Designing a minibinder against a DUF2267 protein

A tryptophan on one of the target's strands is the landmark of this binding site, its broad indole ring offering both a greasy surface and an aromatic face. The target is a DUF2267 domain-containing protein from Actinomycetota, and the binder is a helical miniprotein of 64 residues. All structures here are computed, and every verdict on binding is a prediction from a modeled interface, with nothing measured.

Target sequence: MTTTIDPTILTTDELIPMLRAWAHGYYPAEAAVELIIRHQTWLHRTDFLLDLVDAVADGWGPEGVTMPIASIDWDRVEHFLAAAPASTSEKAILRFAASLAGALVEPCLREFTGGLDDRNGSLVLDALAHRFGWHERGRAHLVTGAFVSTAVGHG

Starting binder: MKSRLEIARERALEVVVRMALEHGLSPDTAFFVLRKLAPGRPTPEEYAIDEEEILAAIQEIKRN

Predicted complex (target, then binder):
Amino acid sequence: MTTTIDPTILTTDELIPMLRAWAHGYYPAEAAVELIIRHQTWLHRTDFLLDLVDAVADGWGPEGVTMPIASIDWDRVEHFLAAAPASTSEKAILRFAASLAGALVEPCLREFTGGLDDRNGSLVLDALAHRFGWHERGRAHLVTGAFVSTAVGHG
Amino acid sequence: MKSRLEIARERALEVVVRMALEHGLSPDTAFFVLRKLAPGRPTPEEYAIDEEEILAAIQEIKRN
């Protein structure tokens, strides 16, 4: 027997652990959920919560513990975004998360990344690192390259 | 005394988690498979998840 919760009556602080509990144990799902949580945009929108979030009071949490859980319907993201008022970068983040979670999305990586500022870029890199399991292996990546401008090298 | 629903829940956990572990998934991922197939607490009839459905979910997750 499932007891449905209206996600719009939950605070973000209540919703976050419910989303994490649902995703627990599968790196692509965890990465997608963490990206949405850390972006701090979509979880604050009533239209997102009503259309894409399902919440239950008595779900199966980690280790099978009965607890509240919430999930995002990633396969409906493109349909939702067709009507949603949002910036290009907001849409790109949600599409990136949906793609990580296994949904089909339209834009290529160049289009996803073209409008991301440094903060959102960092969030996307963190999500990929999580998807690769680097959070459990302590792996880090240093960015180096042949195209570095020399004009600021002494600064 | 356990209810019919509690017994059905325990059977679903046993079958889904056992099959996931036998196919090489970690315990945490096995519980994710359970949530994917049976979100919440279905009736005992709903816990009669087909082993083909369980295997399909396991194989989809392993492809990542």

That tryptophan is the target's W60. Nearby, the target presents a helix and loop running from W22 to Y26, and a stretch from G61 to G64. The binder meets this surface mainly with its second helix. Each mutant carries one substitution in the binder and is compared with the current lead, initially the starting design.

Changing L to R at position 34 is predicted to impair binding severely. The binder's L34, on helix 2, rests against the target's W60, whereas the mutant yields no reliable model of the complex. A long, charged side chain is probably a poor replacement in this hydrophobic contact.

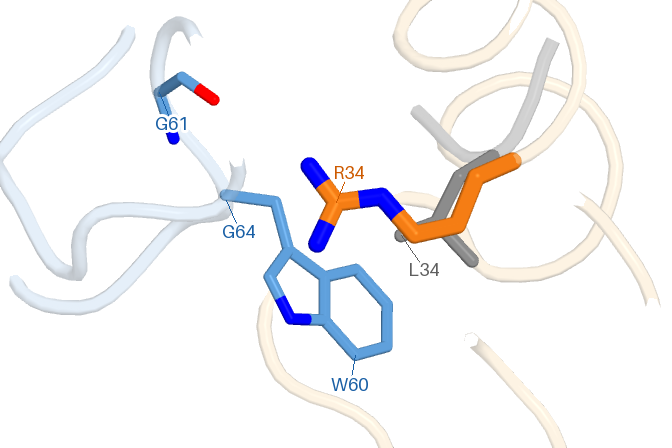
L to R at position 34, overlaid on the earlier pose near target W60, G61 and G64, with the old side chain gray, the new one orange and target residues blue. The close-ups each come from a single predicted structure, whose polar contacts are dashed; a bond that most other predictions lack is treated as absent in the text.

At the binder's C-terminus, N to E at position 64 is predicted to impair binding. Both residues hydrogen-bond to the target's R131 through their backbone, and the glutamate adds a contact with target Y26. Nothing in these contacts accounts for the setback.

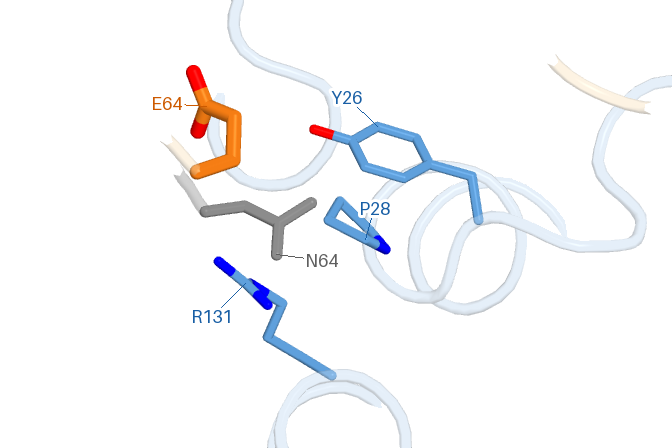
N to E at position 64, with target Y26, P28 and R131.

A to P at position 38 is predicted to impair binding drastically. The small alanine sits against target W60 near the end of helix 2, and with proline there is no dependable bound arrangement. Proline lacks the amide hydrogen a helix needs, so it may distort the backbone just where it meets the ring.

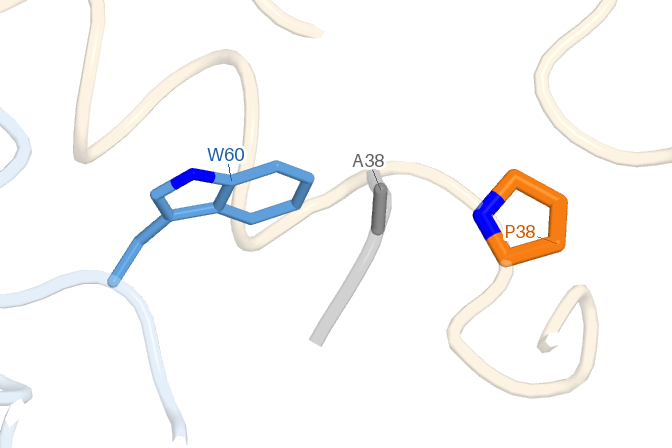
A to P at position 38, overlaid on the earlier pose beside target W60.

With R to Y at position 35, the mutant is predicted to impair binding greatly. This helix 2 arginine lies against the target's W22 and W60 and hydrogen-bonds to the backbone of W22, H24, W60 and G61. The tyrosine version finds no convincing placement, presumably because a rigid ring with one hydroxyl cannot reproduce that network.

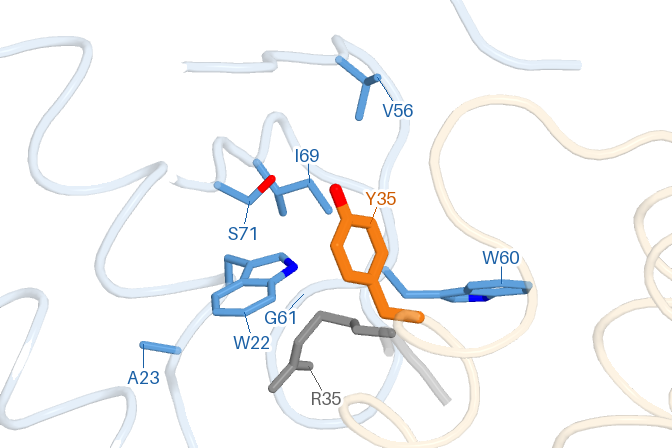
R to Y at position 35, overlaid on the earlier pose among target W22, W60, G61 and I69.

D to S at position 28 is predicted to leave binding about the same, so the current lead stays. The aspartate, on helix 2, touches and hydrogen-bonds to the target's H24, while serine only grazes H24 and G25. That hydrogen bond appears to be dispensable.

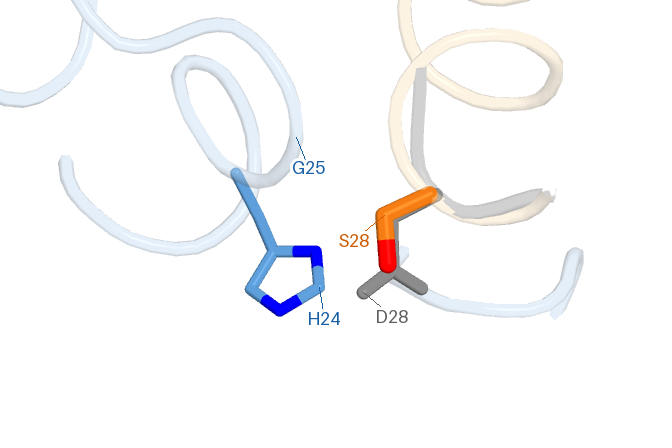
D to S at position 28, with target H24 and G25.

The substitution R to E at position 35 is predicted to impair binding heavily. The arginine's backbone network gives way to a complex that cannot be modeled with confidence. Backbone carbonyls need hydrogen-bond donors, and a carboxylate would instead confront them with more oxygen.

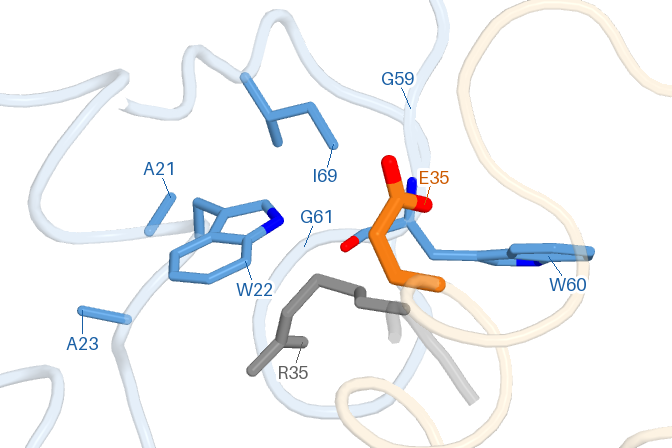
R to E at position 35, overlaid on the earlier pose near target A21, W22, W60 and G61.

R to V at position 35 is predicted to impair binding by a wide margin, and no trustworthy complex emerges. Valine is probably too short to fill the arginine's place against target W22 and W60, and its side chain makes no hydrogen bonds.

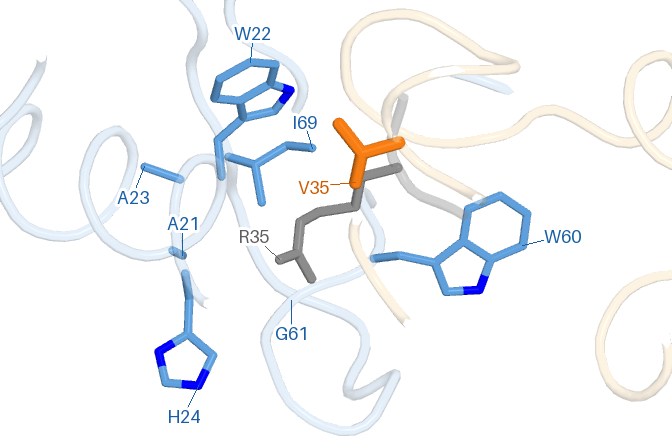
R to V at position 35, overlaid on the earlier pose near target W22, H24, W60 and G61.

For F to H at position 31, binding is predicted to be essentially unchanged, and the substitution is not kept. The helix 2 phenylalanine lies on the target's E63 and G64. Histidine holds on to E63 and hydrogen-bonds to the G64 backbone, which suggests that a smaller, more polar ring serves about as well.

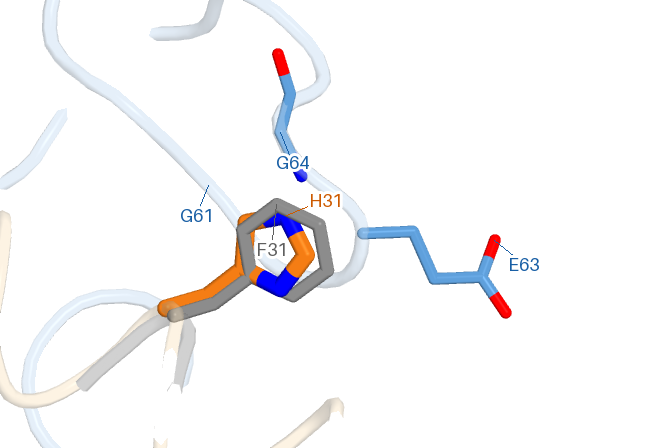
F to H at position 31, with target G61, E63 and G64.

In helix 3, I to P at position 61 is predicted to impair binding. Proline touches the target's Y26 just as isoleucine does, and the binder even gains contacts, from R35 to target I69 and from E60 to target Y26. The contacts do not explain the result, though proline may unsettle the end of the helix.

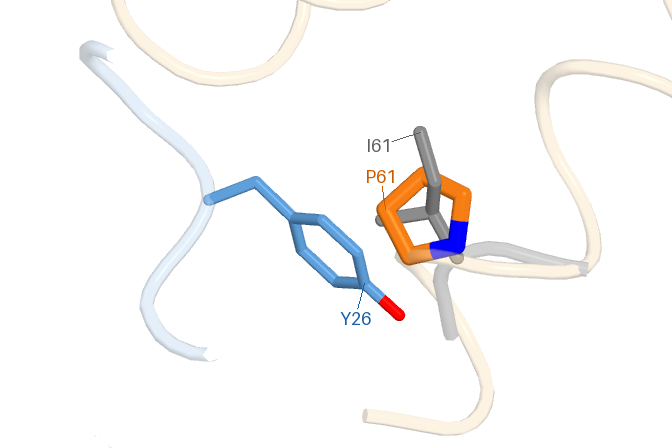
I to P at position 61, beside target Y26.

R to V at position 9, in helix 1, is predicted to impair binding. Valine still touches the target's W60, as arginine does, but the binder's Y47 loses its own contact with that ring. The longer side chain may help organize the binder residues around the tryptophan.

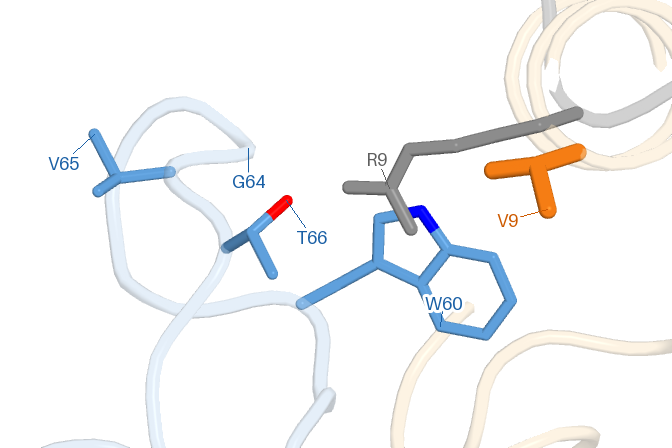
R to V at position 9, with target W60, G64, V65 and T66.

Replacing F with S at position 31 is predicted to impair binding. Where phenylalanine covers target E63 and G64, serine only brushes G61, P62 and E63. The binder's R35 also loses its hydrogen bond to target G61, and its Y47 comes off W60. Since histidine is tolerated, the likely requirement is a ring's bulk, which may steady neighboring contacts.

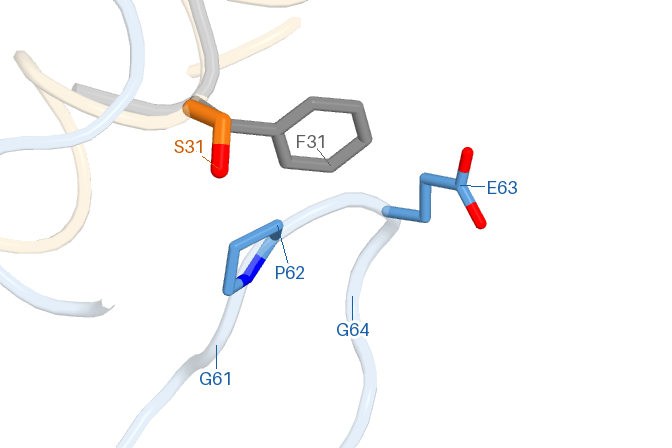
F to S at position 31, with target G61, P62, E63 and G64.

L to K at position 13 is predicted to improve binding, and this mutant becomes the current lead. The helix 1 leucine hardly reaches the target's W60, but lysine settles against it. Its longer chain plausibly lays methylene groups along the ring while leaving the charged tip free for water or a polar partner.

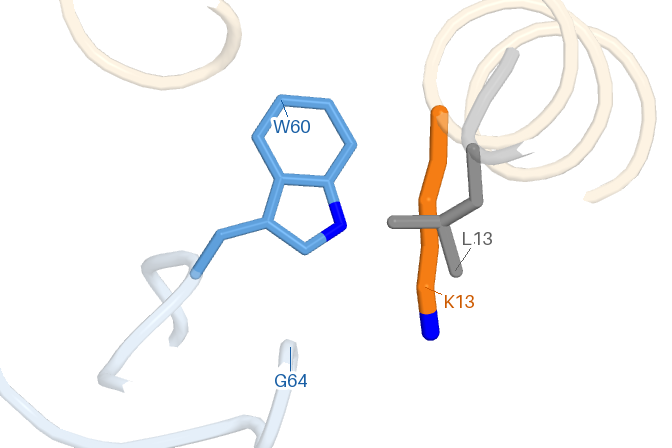
L to K at position 13, with target W60 and G64.

On that background, P to K at position 39 is predicted to improve binding and joins K13 in the current lead. The proline, in the loop after helix 2, has no lasting contact with the target. Lysine forms a salt bridge with target D54 and a hydrogen bond to S71, so the gain probably comes from reaching a polar patch that was unused.

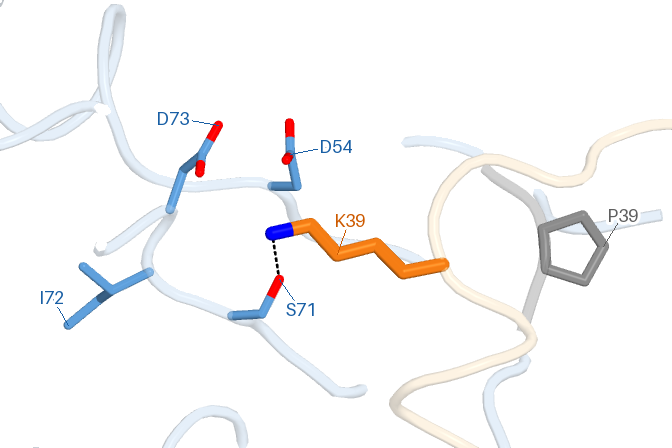
P to K at position 39, with the old binder overlaid on the new pose near target D54, S71 and D73.

D to L at position 28 is predicted to impair binding sharply. Leucine keeps the contact with target H24 but not the hydrogen bond. Elsewhere, binder K39 loses target S71 and binder Y47 loses W60, while the backbone of binder P42 gains a hydrogen bond to target T2. Serine gives up the H24 bond at no evident cost, so the likelier problem is a bulky hydrophobic group shifting the binder's fit.

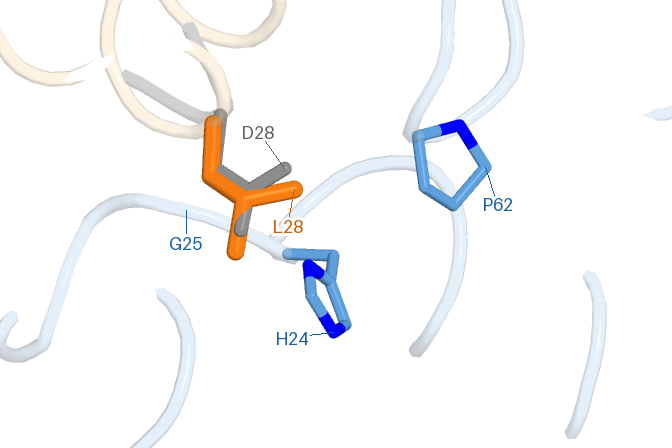
D to L at position 28, with target H24, G25 and P62.

R to I at position 35 is predicted to impair binding profoundly. In the current lead, the arginine also reaches the target's A21 backbone and I69, while the isoleucine mutant has no credible docked model. Hydrophobic bulk apparently cannot stand in for a long hydrogen-bond donor.

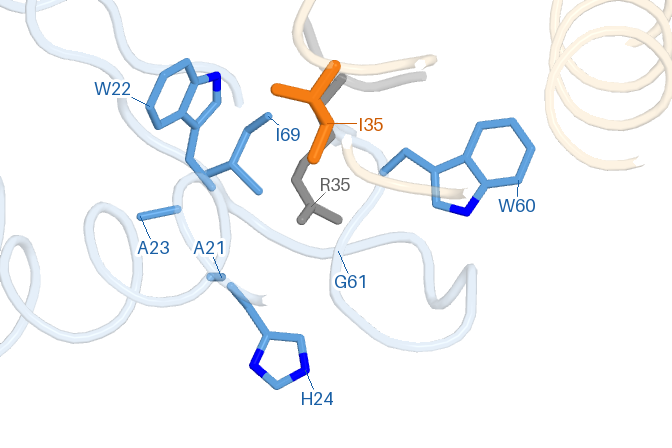
R to I at position 35, overlaid on the earlier pose near target A21, W22, W60 and I69.

Swapping F for M at position 32 is predicted to impair binding substantially. This helix 2 phenylalanine nestles against the target's W22, A23, Y26 and A29. Methionine retains the aromatic partners but loses the alanines, and binder L5 parts from target M1. A thin, flexible chain seems unable to fill the hollow as a flat ring does.

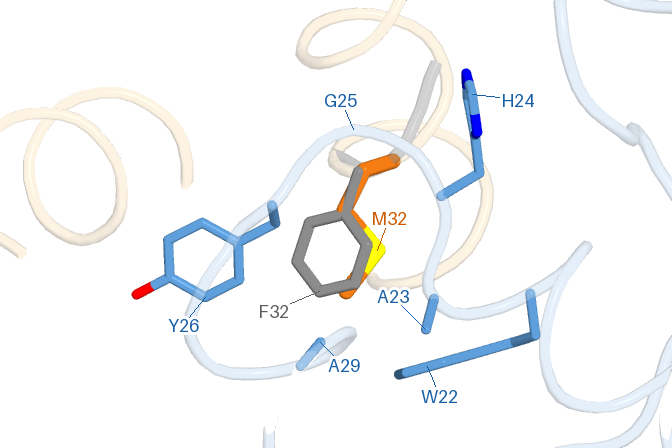
F to M at position 32, with target W22, A23, Y26 and A29.

P to Q at position 42 is predicted to improve binding, and it is carried into the current lead. The loop proline skims the target's M1, and glutamine only skims T2 and T4, so the local contacts explain little. The binder's K13, however, gains a hydrogen bond to the backbone of target G64. A more flexible loop may let the binder seat itself better.

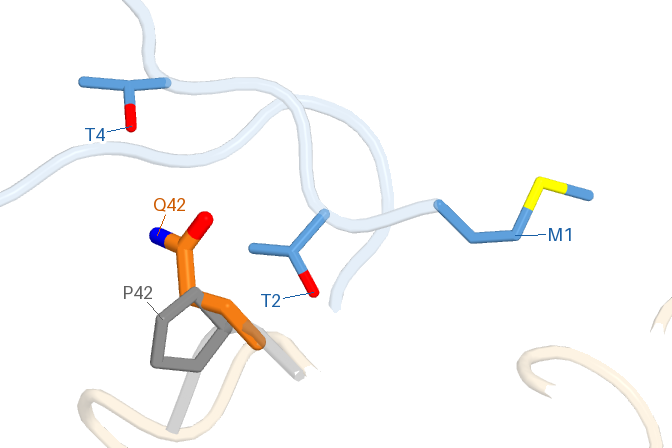
P to Q at position 42, with target M1, T2 and T4.

R to K at position 35 is predicted to impair binding. Lysine preserves the contacts with target W22, W60 and I69 and the backbone hydrogen bonds to A21, W22 and H24, but drops those to W60 and G61. Binder L5 also moves from target M1 to T2. Length and positive charge seem enough to hold the binder in place, yet only arginine's forked guanidinium appears to bridge both stretches of target backbone.

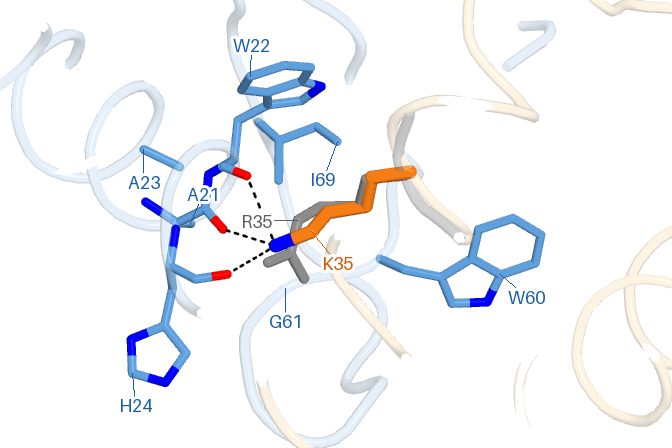
R to K at position 35, with target A21, W22, H24, W60 and G61.

The best design overall combines L to K at position 13, P to K at position 39 and P to Q at position 42. It is predicted to bind far better than the start, with a confidently modeled interface. In that model, binder R9 also hydrogen-bonds to the backbone of target D58, and K39 keeps its bond to S71, although the D54 salt bridge is no longer seen.

Final binder: MKSRLEIARERAKEVVVRMALEHGLSPDTAFFVLRKLAKGRQTPEEYAIDEEEILAAIQEIKRN

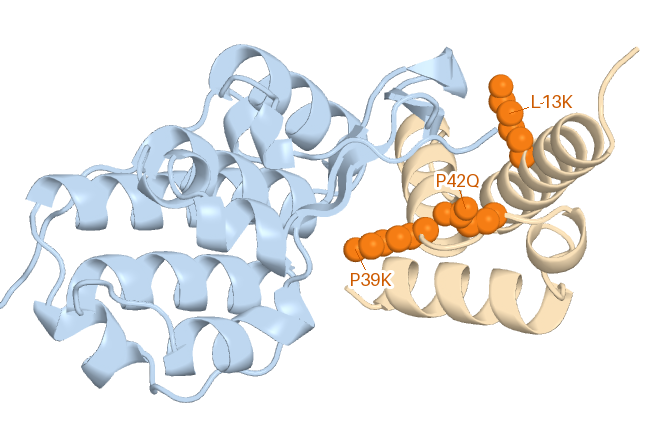
The final complex, with the target pale blue, the binder pale orange and the side chains that differ from the start as orange spheres.

The predictions favor a binder anchored by arginine at position 35, lying against the target's W22 and W60 and bonding to the backbone around both. They favor phenylalanine at 32 for the hollow by target Y26, a ring at 31 over target E63 and G64, and a small polar residue at 28. Around target W60, they prefer leucine at 34, alanine at 38 and long, positively charged side chains at 9 and 13. In the binder's loop, lysine at 39 reaches target S71, and glutamine does better than proline at 42.

The predictions count most heavily against replacing R35, with even lysine falling short, and against arginine at 34, proline at 38, leucine at 28 and methionine at 32. They also discourage valine at 9, serine at 31, proline at 61 and glutamate at 64.